The target is a DNA primase/polymerase bifunctional N-terminal domain-containing protein from Streptomyces, possibly one domain of it: MALTRWTKAMEWLAAAAEDPQAYERDCRRGGAGIHLLAAGRLWDVLIVPACLGLRAADMLDDLPRVGPGPVLLDGRRREVGFFLPPDPGATWVGDGTRHITQGGWIAAPAPHCRWGDLRWLVPPDGSGALTTPRAMELALHRATRELVRCHGTPTHTGRSPHRRADGTSTAIDSTGRQGR

The starting design is a 70-residue minibinder: PSKIEKMEAILDKHLGDNGIDAEEVLAEAQKNGPLSPDAIMTAAFGMVIEDPEDLRKAKAAMKELRKVLQ

This is the structural model for those sequences.
């Protein structure tokens, strides 16, 4: 990454830090460590399980006109975080899905951190570009369909997690749209 | 007391009620790069802190950890 892009990415992240100047000083000293950043003002984060999130990230990367915004991976906890525009009223559904907005804090490494369990899958580039909710919804829908196809479609009669009369699988129904 | 022992005491003081094992947290934090207050809190709580009480505890712990780590 060019030095100018690194500086812009650092400044973009610093804007969400409690003390941006302290954040920038640490980064300029060669710090690549993790900082806690406040969600809700400049961006929100959508947290999903890594199995879903990795597939969704690949699908966002394949979109020809819209590159994904920043994406974090927490390998230890097996979660992926997508940076989205702030929208505290947004509703996101799915097992293990959490929408982090105002009041939440996100741990993030320096923009180019490629070591440890917490790292950028898609680092910020300083432009301020974020994944749009529409693109995110599409990518999650496609990733969910791929997981359902791989996970349970051909194999289980009588012992798999099944649709009960009283409890339909919310993730499948909400993302499958016409799965009426 | 060593830096490690000081940091364990700080974690026990602020996060003991959360059932957080100070030795385990510090060992985990070292895997993610240079040891820092933020990395230690990430090892303790994960990528996200949402609970206001946990956030207050984390901030208090980080303030003391900064003095040890400078």
């Amino acid at each position: 990454m060019a030095l100018t892009r690194w500086t812009k990415a650092m400044e973009w992240l610093a804007a969400a830090a409690e003390d941006p100047q302290a954040y920038e000083r640490d980064c300029r000293r060669g710090g690549a460590g993790i900082h806690l950043l406040a969600a809700g003002r400049l961006w929100d984060v959508l947290i999903v399980p890594a199995c879903l999130g990795l597939r969704a990230a690949d699908m966002l990367d394949d979109l020809p006109r819209v590159g994904p915004g920043p994406v974090l991976l927490d390998g230890r906890r097996r979660e992926v975080g997508f940076f989205l525009p702030p929208d505290p009223g947004a509703t996101w559904v799915g097992d293990g899905t959490r929408h982090i907005t105002q009041g939440g804090w996100i741990a993030a490494p320096a923009p180019h951190c490629r070591w440890g369990d917490l790292r950028w899958l898609v680092p910020p580039d300083g432009s301020g570009a974020l994944t749009t909710p529409r693109a995110m919804e599409l990518a999650l829908h496609r990733a969910t369909r791929e997981l359902v196809r791989c996970h349970g479609t051909p194999t289980h009669t009588g012992r798999s997690p099944h649709r009960r009369a009283d409890g339909t699988s919310t993730a499948i129904d909400s993302t499958g749209r016409q799965g009426r | 007391p060593s830096k490690i022992e000081k940091m364990e005491a700080i974690l026990d003081k602020h996060l003991g009620d959360n059932g957080i094992d100070a030795e385990e947290v510090l060992a985990e934090a070292q895997k993610n790069g240079p040891l820092s207050p933020d990395a230690i809190m990430t090892a303790a709580f994960g990528m996200v802190i949402e609970d206001p009480e946990d956030l207050r505890k984390a901030k208090a712990a980080m303030k003391e950890l900064r003095k040890v780590l400078q």

The site spans several target strands and neighboring loops. The binder's third helix lies against target Ile34, His35, Leu36 and Ala107. The following loop forms backbone hydrogen bonds with target Trp105 and Ala107, while the fourth helix covers Trp105 and Leu36. The target also presents charged residues, including Glu18, Asp74, Arg76, Arg77 and Arg98. All structures and binding effects here are computed, not measured. Each round mutates the parent, meaning the best design so far.

What impact does M47I have on the binding strength of this binder?

Predicted binding strength decreases. In the binder's loop, Met47 nestles among target Ile47, Leu72, Asp74 and Leu118. Isoleucine keeps the backbone hydrogen bond to target Ala107 and touches Asp74, Ala107 and Leu118, but no longer reaches target Ile47 or Leu72. The shorter, branched side chain probably fills this pocket less well, and a new contact between binder Val48 and target Arg98 does not compensate. Met47 stays.

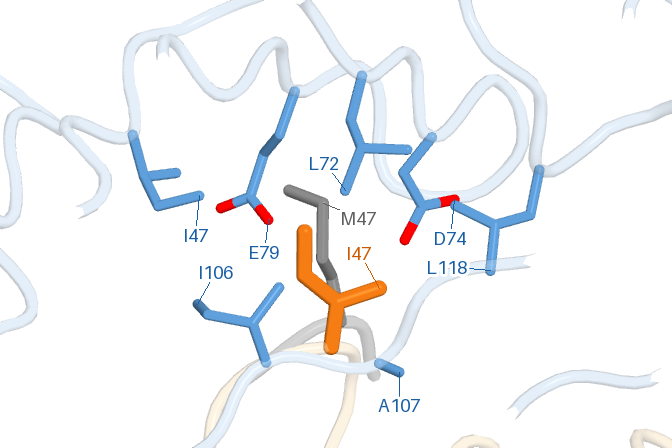
M47I is shown with the old side chain in gray, the new one in orange, and target residues, including Ile47, Leu72, Asp74 and Leu118, in blue. Dashes in these pictures mark polar contacts in a single prediction; only those that persist from model to model count as bonds in the text.

Can E24R be regarded as beneficial for engagement of the target?

No, it is predicted to be inconsequential. Position 24, in the binder's second helix, makes no lasting contact with the target as either glutamate or arginine, which likely explains why reversing its charge matters so little. The parent is unchanged.

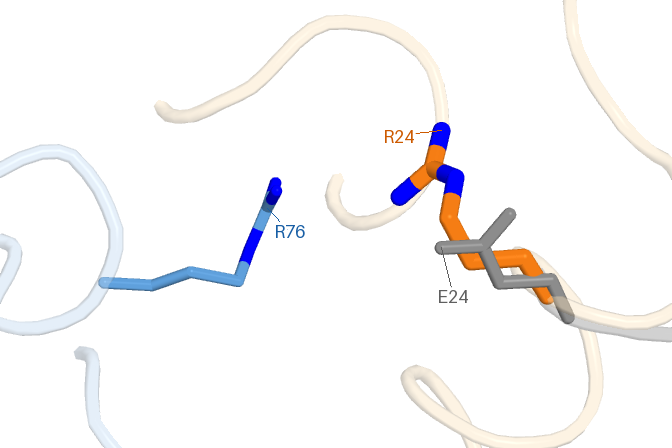
E24R is shown with target Arg76.

If M62K were made, would binding to the target suffer?

No, modelled binding would actually improve. Met62, in the binder's fourth helix, rests on target Leu36. Lysine trades that contact for a salt bridge with target Glu18 and contact with Trp105, and binder Ile49 now meets Trp105 too. Lysine plausibly suits this spot because its hydrocarbon stem can lie along a ring while its charged tip reaches an acid. M62K is carried forward.

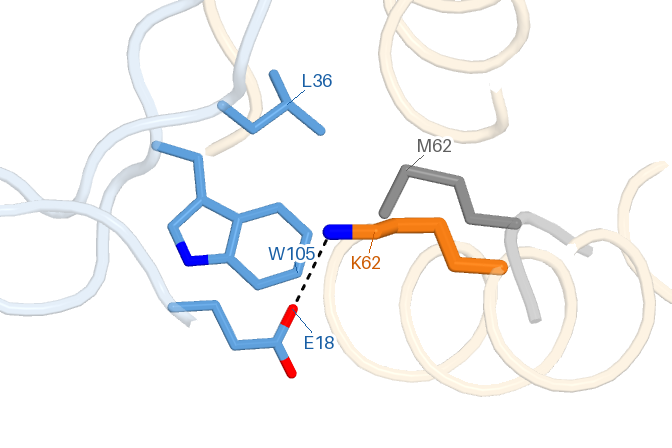
M62K is shown with target Glu18, Leu36 and Trp105.

Assuming the L55I variant were built, would it beat the parent at binding the target?

Most likely yes, according to the prediction. Both leucine and isoleucine at this fourth-helix position lean against target Trp105. Moving the branch point may improve the fit to the ring, though the contacts alone do not explain the gain. L55I joins the parent.

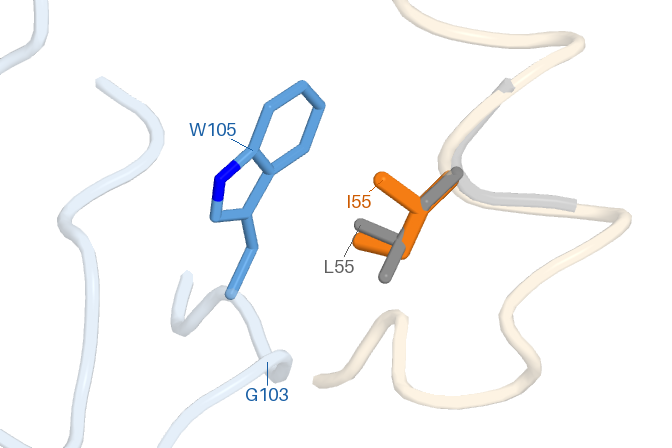
L55I is shown with target Gly103 and Trp105.

Is the effect of F45Q on interface affinity enhancing, neutral, or detrimental?

Strongly detrimental, as computed. Phe45, in the binder's third helix, only grazes target Arg77, yet the glutamine variant cannot be placed reliably on the target. So slight a contact does not account for the loss. The ring may instead support the binder's own fold just ahead of the binding loop. Phe45 is retained.

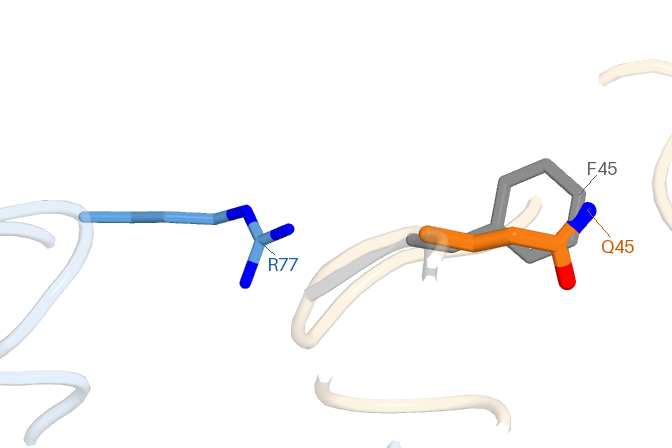
F45Q is shown with target Arg77.

How does T42V/I49W/K59M affect the strength of binding?

Predicted strength falls sharply. In the binder's third helix, Thr42 touches target Ile34 and Ala107, whereas valine meets Leu118. Tryptophan at loop position 49 preserves the contacts with target Leu36 and Trp105, and Met59 in the fourth helix adds target Glu18 and Leu36 to the existing Trp105 contact.

Elsewhere, binder Asp38 gains target Ile34 but loses its packing and hydrogen bond with Leu36, and binder Arg66 loses a salt bridge to target Glu18. The third helix may have shifted, but no single mutation can be blamed. None is kept.

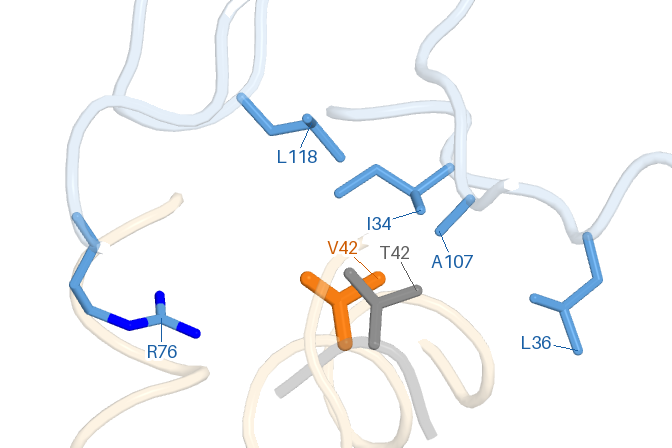
T42V is shown with target Ile34, Leu36, Arg76, Ala107 and Leu118.

Does G16E/E28D/V48I count as beneficial for engaging the target?

No, it is predicted to be highly detrimental. Binder position 16, in the first helix, has no stable target contact before or after. In the second helix, Glu28 lies against target Arg76 and near the like-charged Asp117, while aspartate forms a salt bridge with Arg76. Binder Ile48 keeps valine's target partners, Ile47, Arg98 and Ile100, and binder Met47 gains contact with target Ile47.

These contacts leave the drop unexplained. Losing glycine's backbone freedom or crowding the loop could be responsible, but this round cannot separate them. The parent stands.

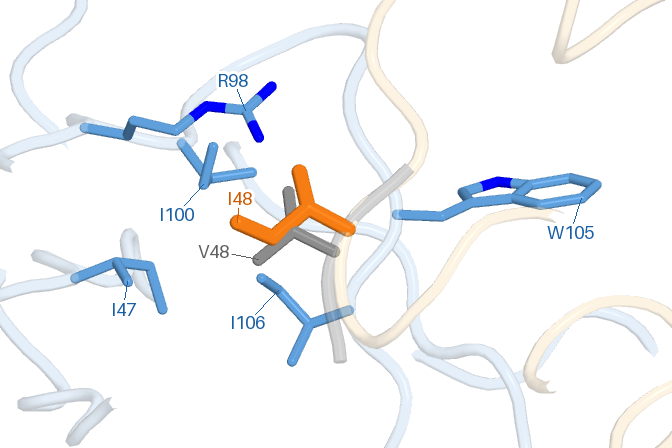
V48I is shown with target Ile47, Arg98, Ile100, Trp105 and Ile106.

Would binding suffer if G46E were introduced?

Yes, it is expected to suffer badly. Binder Gly46, in the loop, brushes target Asp74, Arg77 and Ala107, and the glutamate variant finds no convincing binding position. There is probably little room for a side chain here, and an acid could also be repelled by Asp74. Glycine may additionally allow a turn that other residues resist. It remains in place.

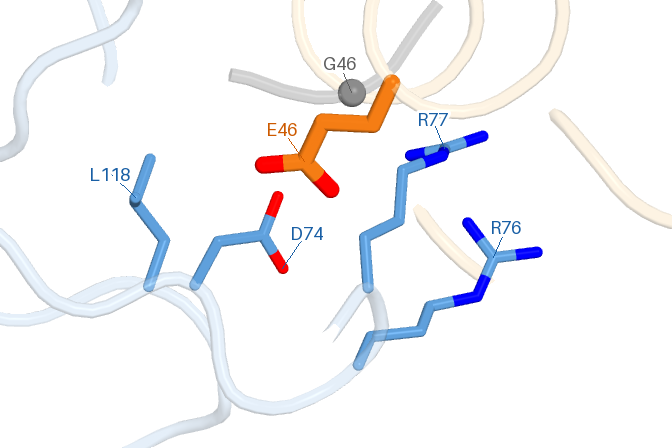
G46E is laid onto the parent's pose, with target Asp74, Arg76, Arg77 and Leu118.

If the A9K/E50D/A58V variant were built, would it outdo the parent?

Most likely, yes: predicted binding improves. Binder position 9, in the first helix, has no regular target partner in either form. In the loop, Asp50 keeps glutamate's salt bridge to target Arg98 and adds contact with Ile100. In the fourth helix, Val58 sits against target Trp105, which alanine scarcely reaches. Closer packing at either position could explain the gain, though neither is tested alone. All three mutations are carried forward.

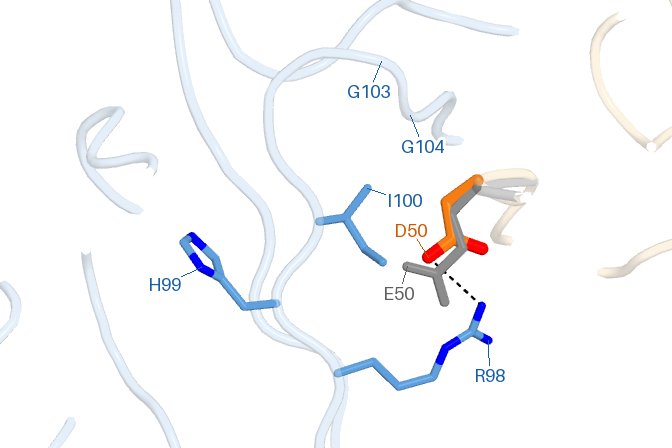
E50D is shown with target Arg98, His99, Ile100, Gly103 and Gly104.

How should D38S be classified for interface affinity: enhancing, neutral, or detrimental?

Detrimental, by a large computed margin. Asp38, in the binder's third helix, touches target His35 and Leu36 and hydrogen-bonds to the Leu36 backbone. Serine retains only His35, probably because it is too short to make the same bond. Binder Ile49 also loses its packing with target Trp105, as does binder Asp50 with target Ile100, suggesting that Asp38 helps seat the wider interface. The mutation is dropped.

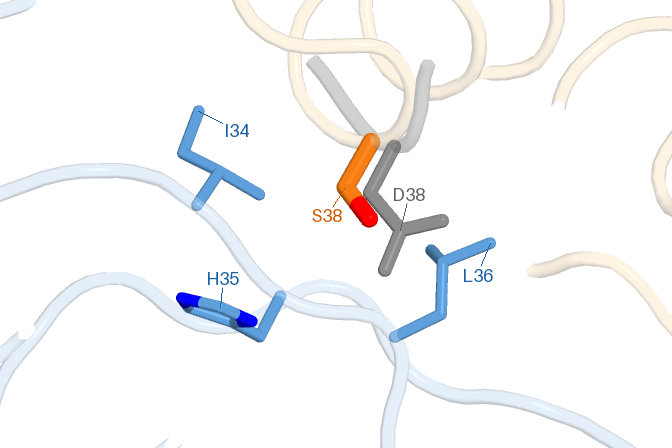
D38S is shown with target Ile34, His35 and Leu36.

What does G46R/M47K/I55M do to binding strength?

It decreases greatly in the prediction, and no dependable arrangement of the complex emerges. In the parent, Gly46 sits close to target Asp74 and Arg77, Met47 contacts target Leu72, Asp74, Glu79, Val80 and Leu118, and Ile55 meets target Trp105. Arginine may crowd the loop, and lysine would bring charge into a partly hydrophobic pocket, but the share of each mutation is unknown. All are discarded.

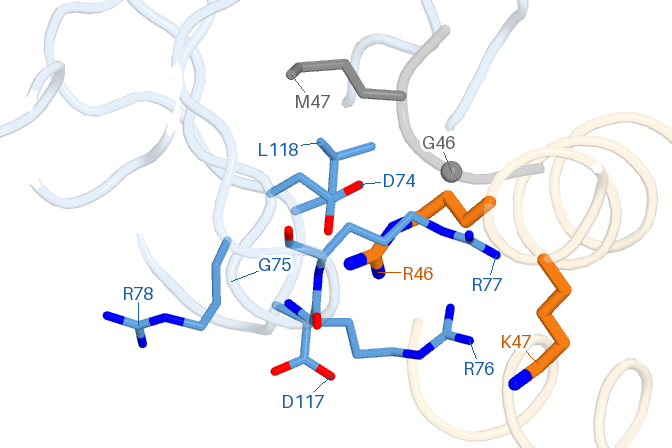
M47K and G46R are laid onto the parent's pose, with target residues including Asp74, Arg76, Arg77, Asp117 and Leu118.

Can D38Q/T42V/I49V be considered helpful for target engagement?

No, it is modelled as very harmful, and the binder's placement becomes uncertain. The mutations alter Asp38, which bonds to the backbone of target Leu36; Thr42, which touches target Ile34 and Ala107; and Ile49, which spans target Leu36 and Trp105. The D38S result makes losing aspartate a plausible cause, but T42V also appears in an earlier losing combination, and Val49 offers less packing surface. The parent is retained.

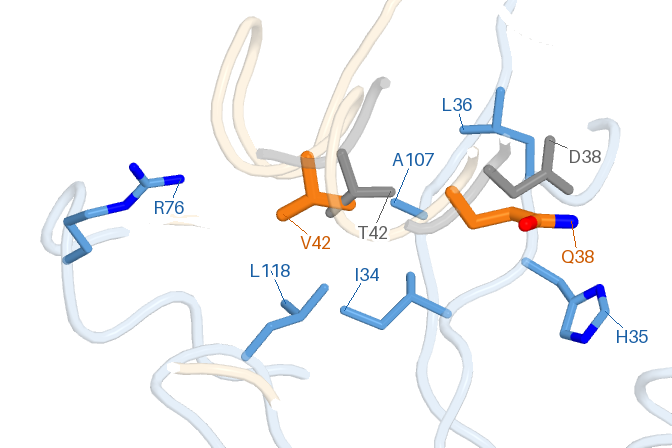
T42V and D38Q are shown with target residues including Ile34, His35, Leu36 and Ala107.

If I49S were made, would binding be impaired?

Yes, predicted binding would be severely impaired. Binder Ile49 lies against target Leu36 and Trp105 while its backbone pairs with that of Trp105. With serine, no well-defined complex is found. A small polar side chain presumably cannot cover these hydrophobic residues, and their packing may be what holds the backbone bond in place. Ile49 stays.

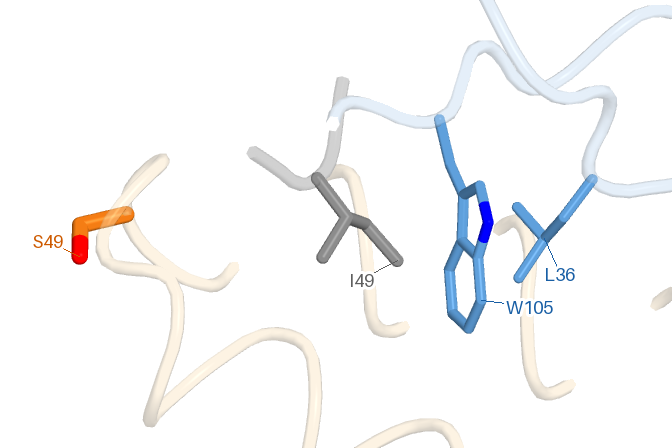
I49S is laid onto the parent's pose, with target Leu36 and Trp105.

Supposing G46Y/I49F/V58W were built, would it bind better than the parent?

Probably not; it is predicted to fall far short. Aromatic rings replace binder Gly46 near target Asp74 and Arg77, Ile49 on target Leu36 and Trp105, and Val58 on Trp105. The variant has no trustworthy docked position, so its contacts are unknown. Crowding at position 46 would agree with G46E, although either other ring could contribute. None is adopted.

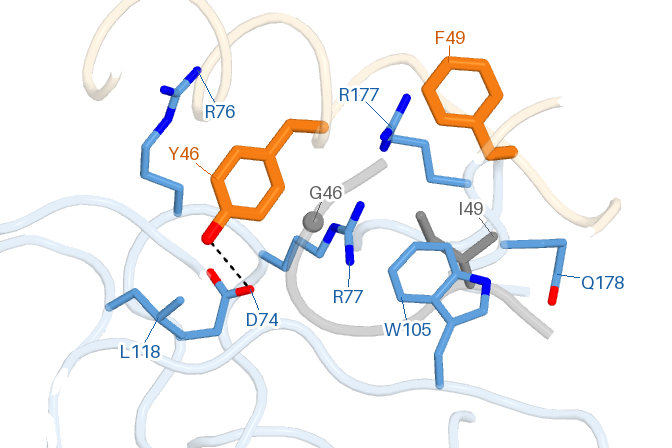
G46Y and I49F are shown with target residues including Asp74, Arg76, Arg77, Trp105 and Leu118.

Is I49F alone enhancing, neutral, or detrimental to affinity?

Neutral, as predicted. Phenylalanine in the binder's loop preserves the packing with target Leu36 and Trp105 and the backbone bond to Trp105. The position apparently accepts another large hydrophobic residue, so the preceding round's loss more likely involves G46Y, V58W or the combination. With nothing gained, the parent keeps Ile49.

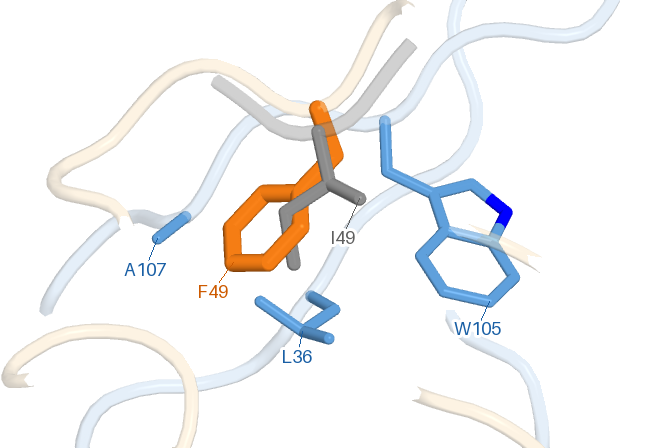
I49F is shown with target Leu36, Trp105 and Ala107.

What is the impact of V48N on binding strength?

Computed binding strength decreases. Val48, in the binder's loop, fits against target Ile47, Arg98 and Ile100. Asparagine still touches both isoleucines and hydrogen-bonds to Arg98, but binder Met47 loses a backbone hydrogen bond to target Asp74, and binder Ile49 loses its packing with target Trp105. The new bond seemingly does not repay the cost of placing a polar amide beside hydrophobic groups and disturbing the loop. Val48 is kept.

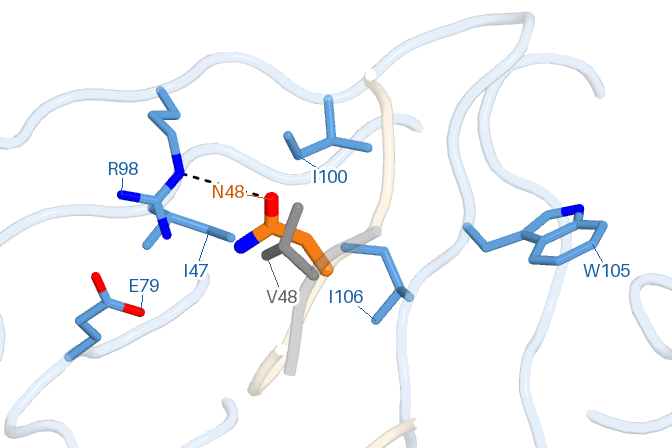
V48N is shown with target residues including Ile47, Arg98, Ile100 and Trp105.

Would I49N be beneficial for engagement of the target?

No, it is expected to be strongly detrimental. Whereas binder Ile49 rests on target Leu36 and Trp105, the asparagine variant cannot be positioned with any certainty. Asparagine is closer to isoleucine in size than serine is, yet both fare poorly while phenylalanine is tolerated, which points to a need for hydrophobic surface. The mutation is not taken up.

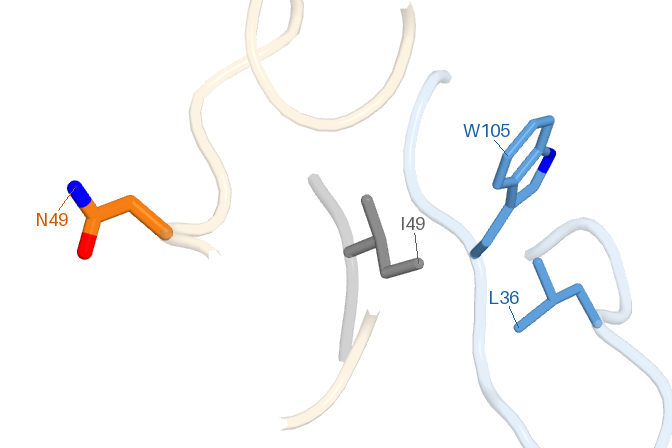
I49N is laid onto the parent's pose, with target Leu36 and Trp105.

The best design overall carries A9K/E50D/L55I/A58V/M62K and is predicted to bind far better than the start, with a confidently modelled interface: PSKIEKMEKILDKHLGDNGIDAEEVLAEAQKNGPLSPDAIMTAAFGMVIDDPEDIRKVKAAKKELRKVLQ

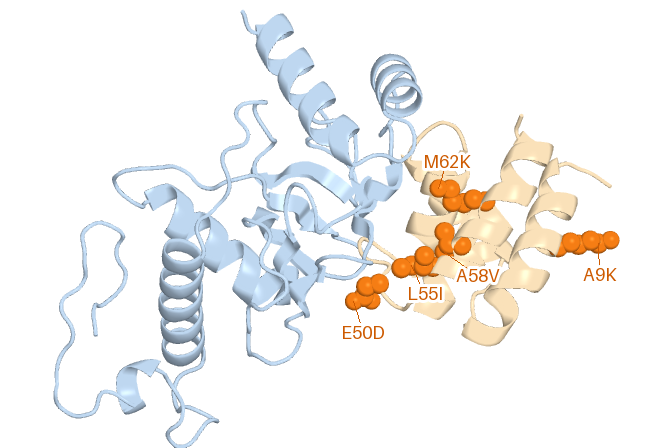
The whole final complex is shown with the target in pale blue, the binder in pale orange, and side chains that differ from the start as orange spheres.

Against this target, the predictions favor a binder loop that pairs its backbone with target Ala107 and Trp105 and presents hydrophobic side chains. That means long, flexible methionine at 47 for the pocket around target Leu72 and Leu118, valine at 48 for target Ile47 and Ile100, and isoleucine or phenylalanine at 49 for target Leu36 and Trp105. Ahead of these, they favor binder Gly46, Phe45 and an Asp38 that bonds to the target's Leu36 backbone.

In the fourth helix, binder Ile55, Val58 and Lys59 gather around target Trp105, while salt bridges elsewhere join binder Glu28 to target Arg76 and binder Asp50 to target Arg98. Asp50 and Val58 are supported only as part of a combination. Lysine is preferred to methionine at 62, although its bridge to target Glu18 is not among the final design's steady contacts.

The predictions argue against adding bulk at binder position 46, swapping Met47 for isoleucine, shortening Asp38 to serine, or putting polar side chains at 45, 48 or 49.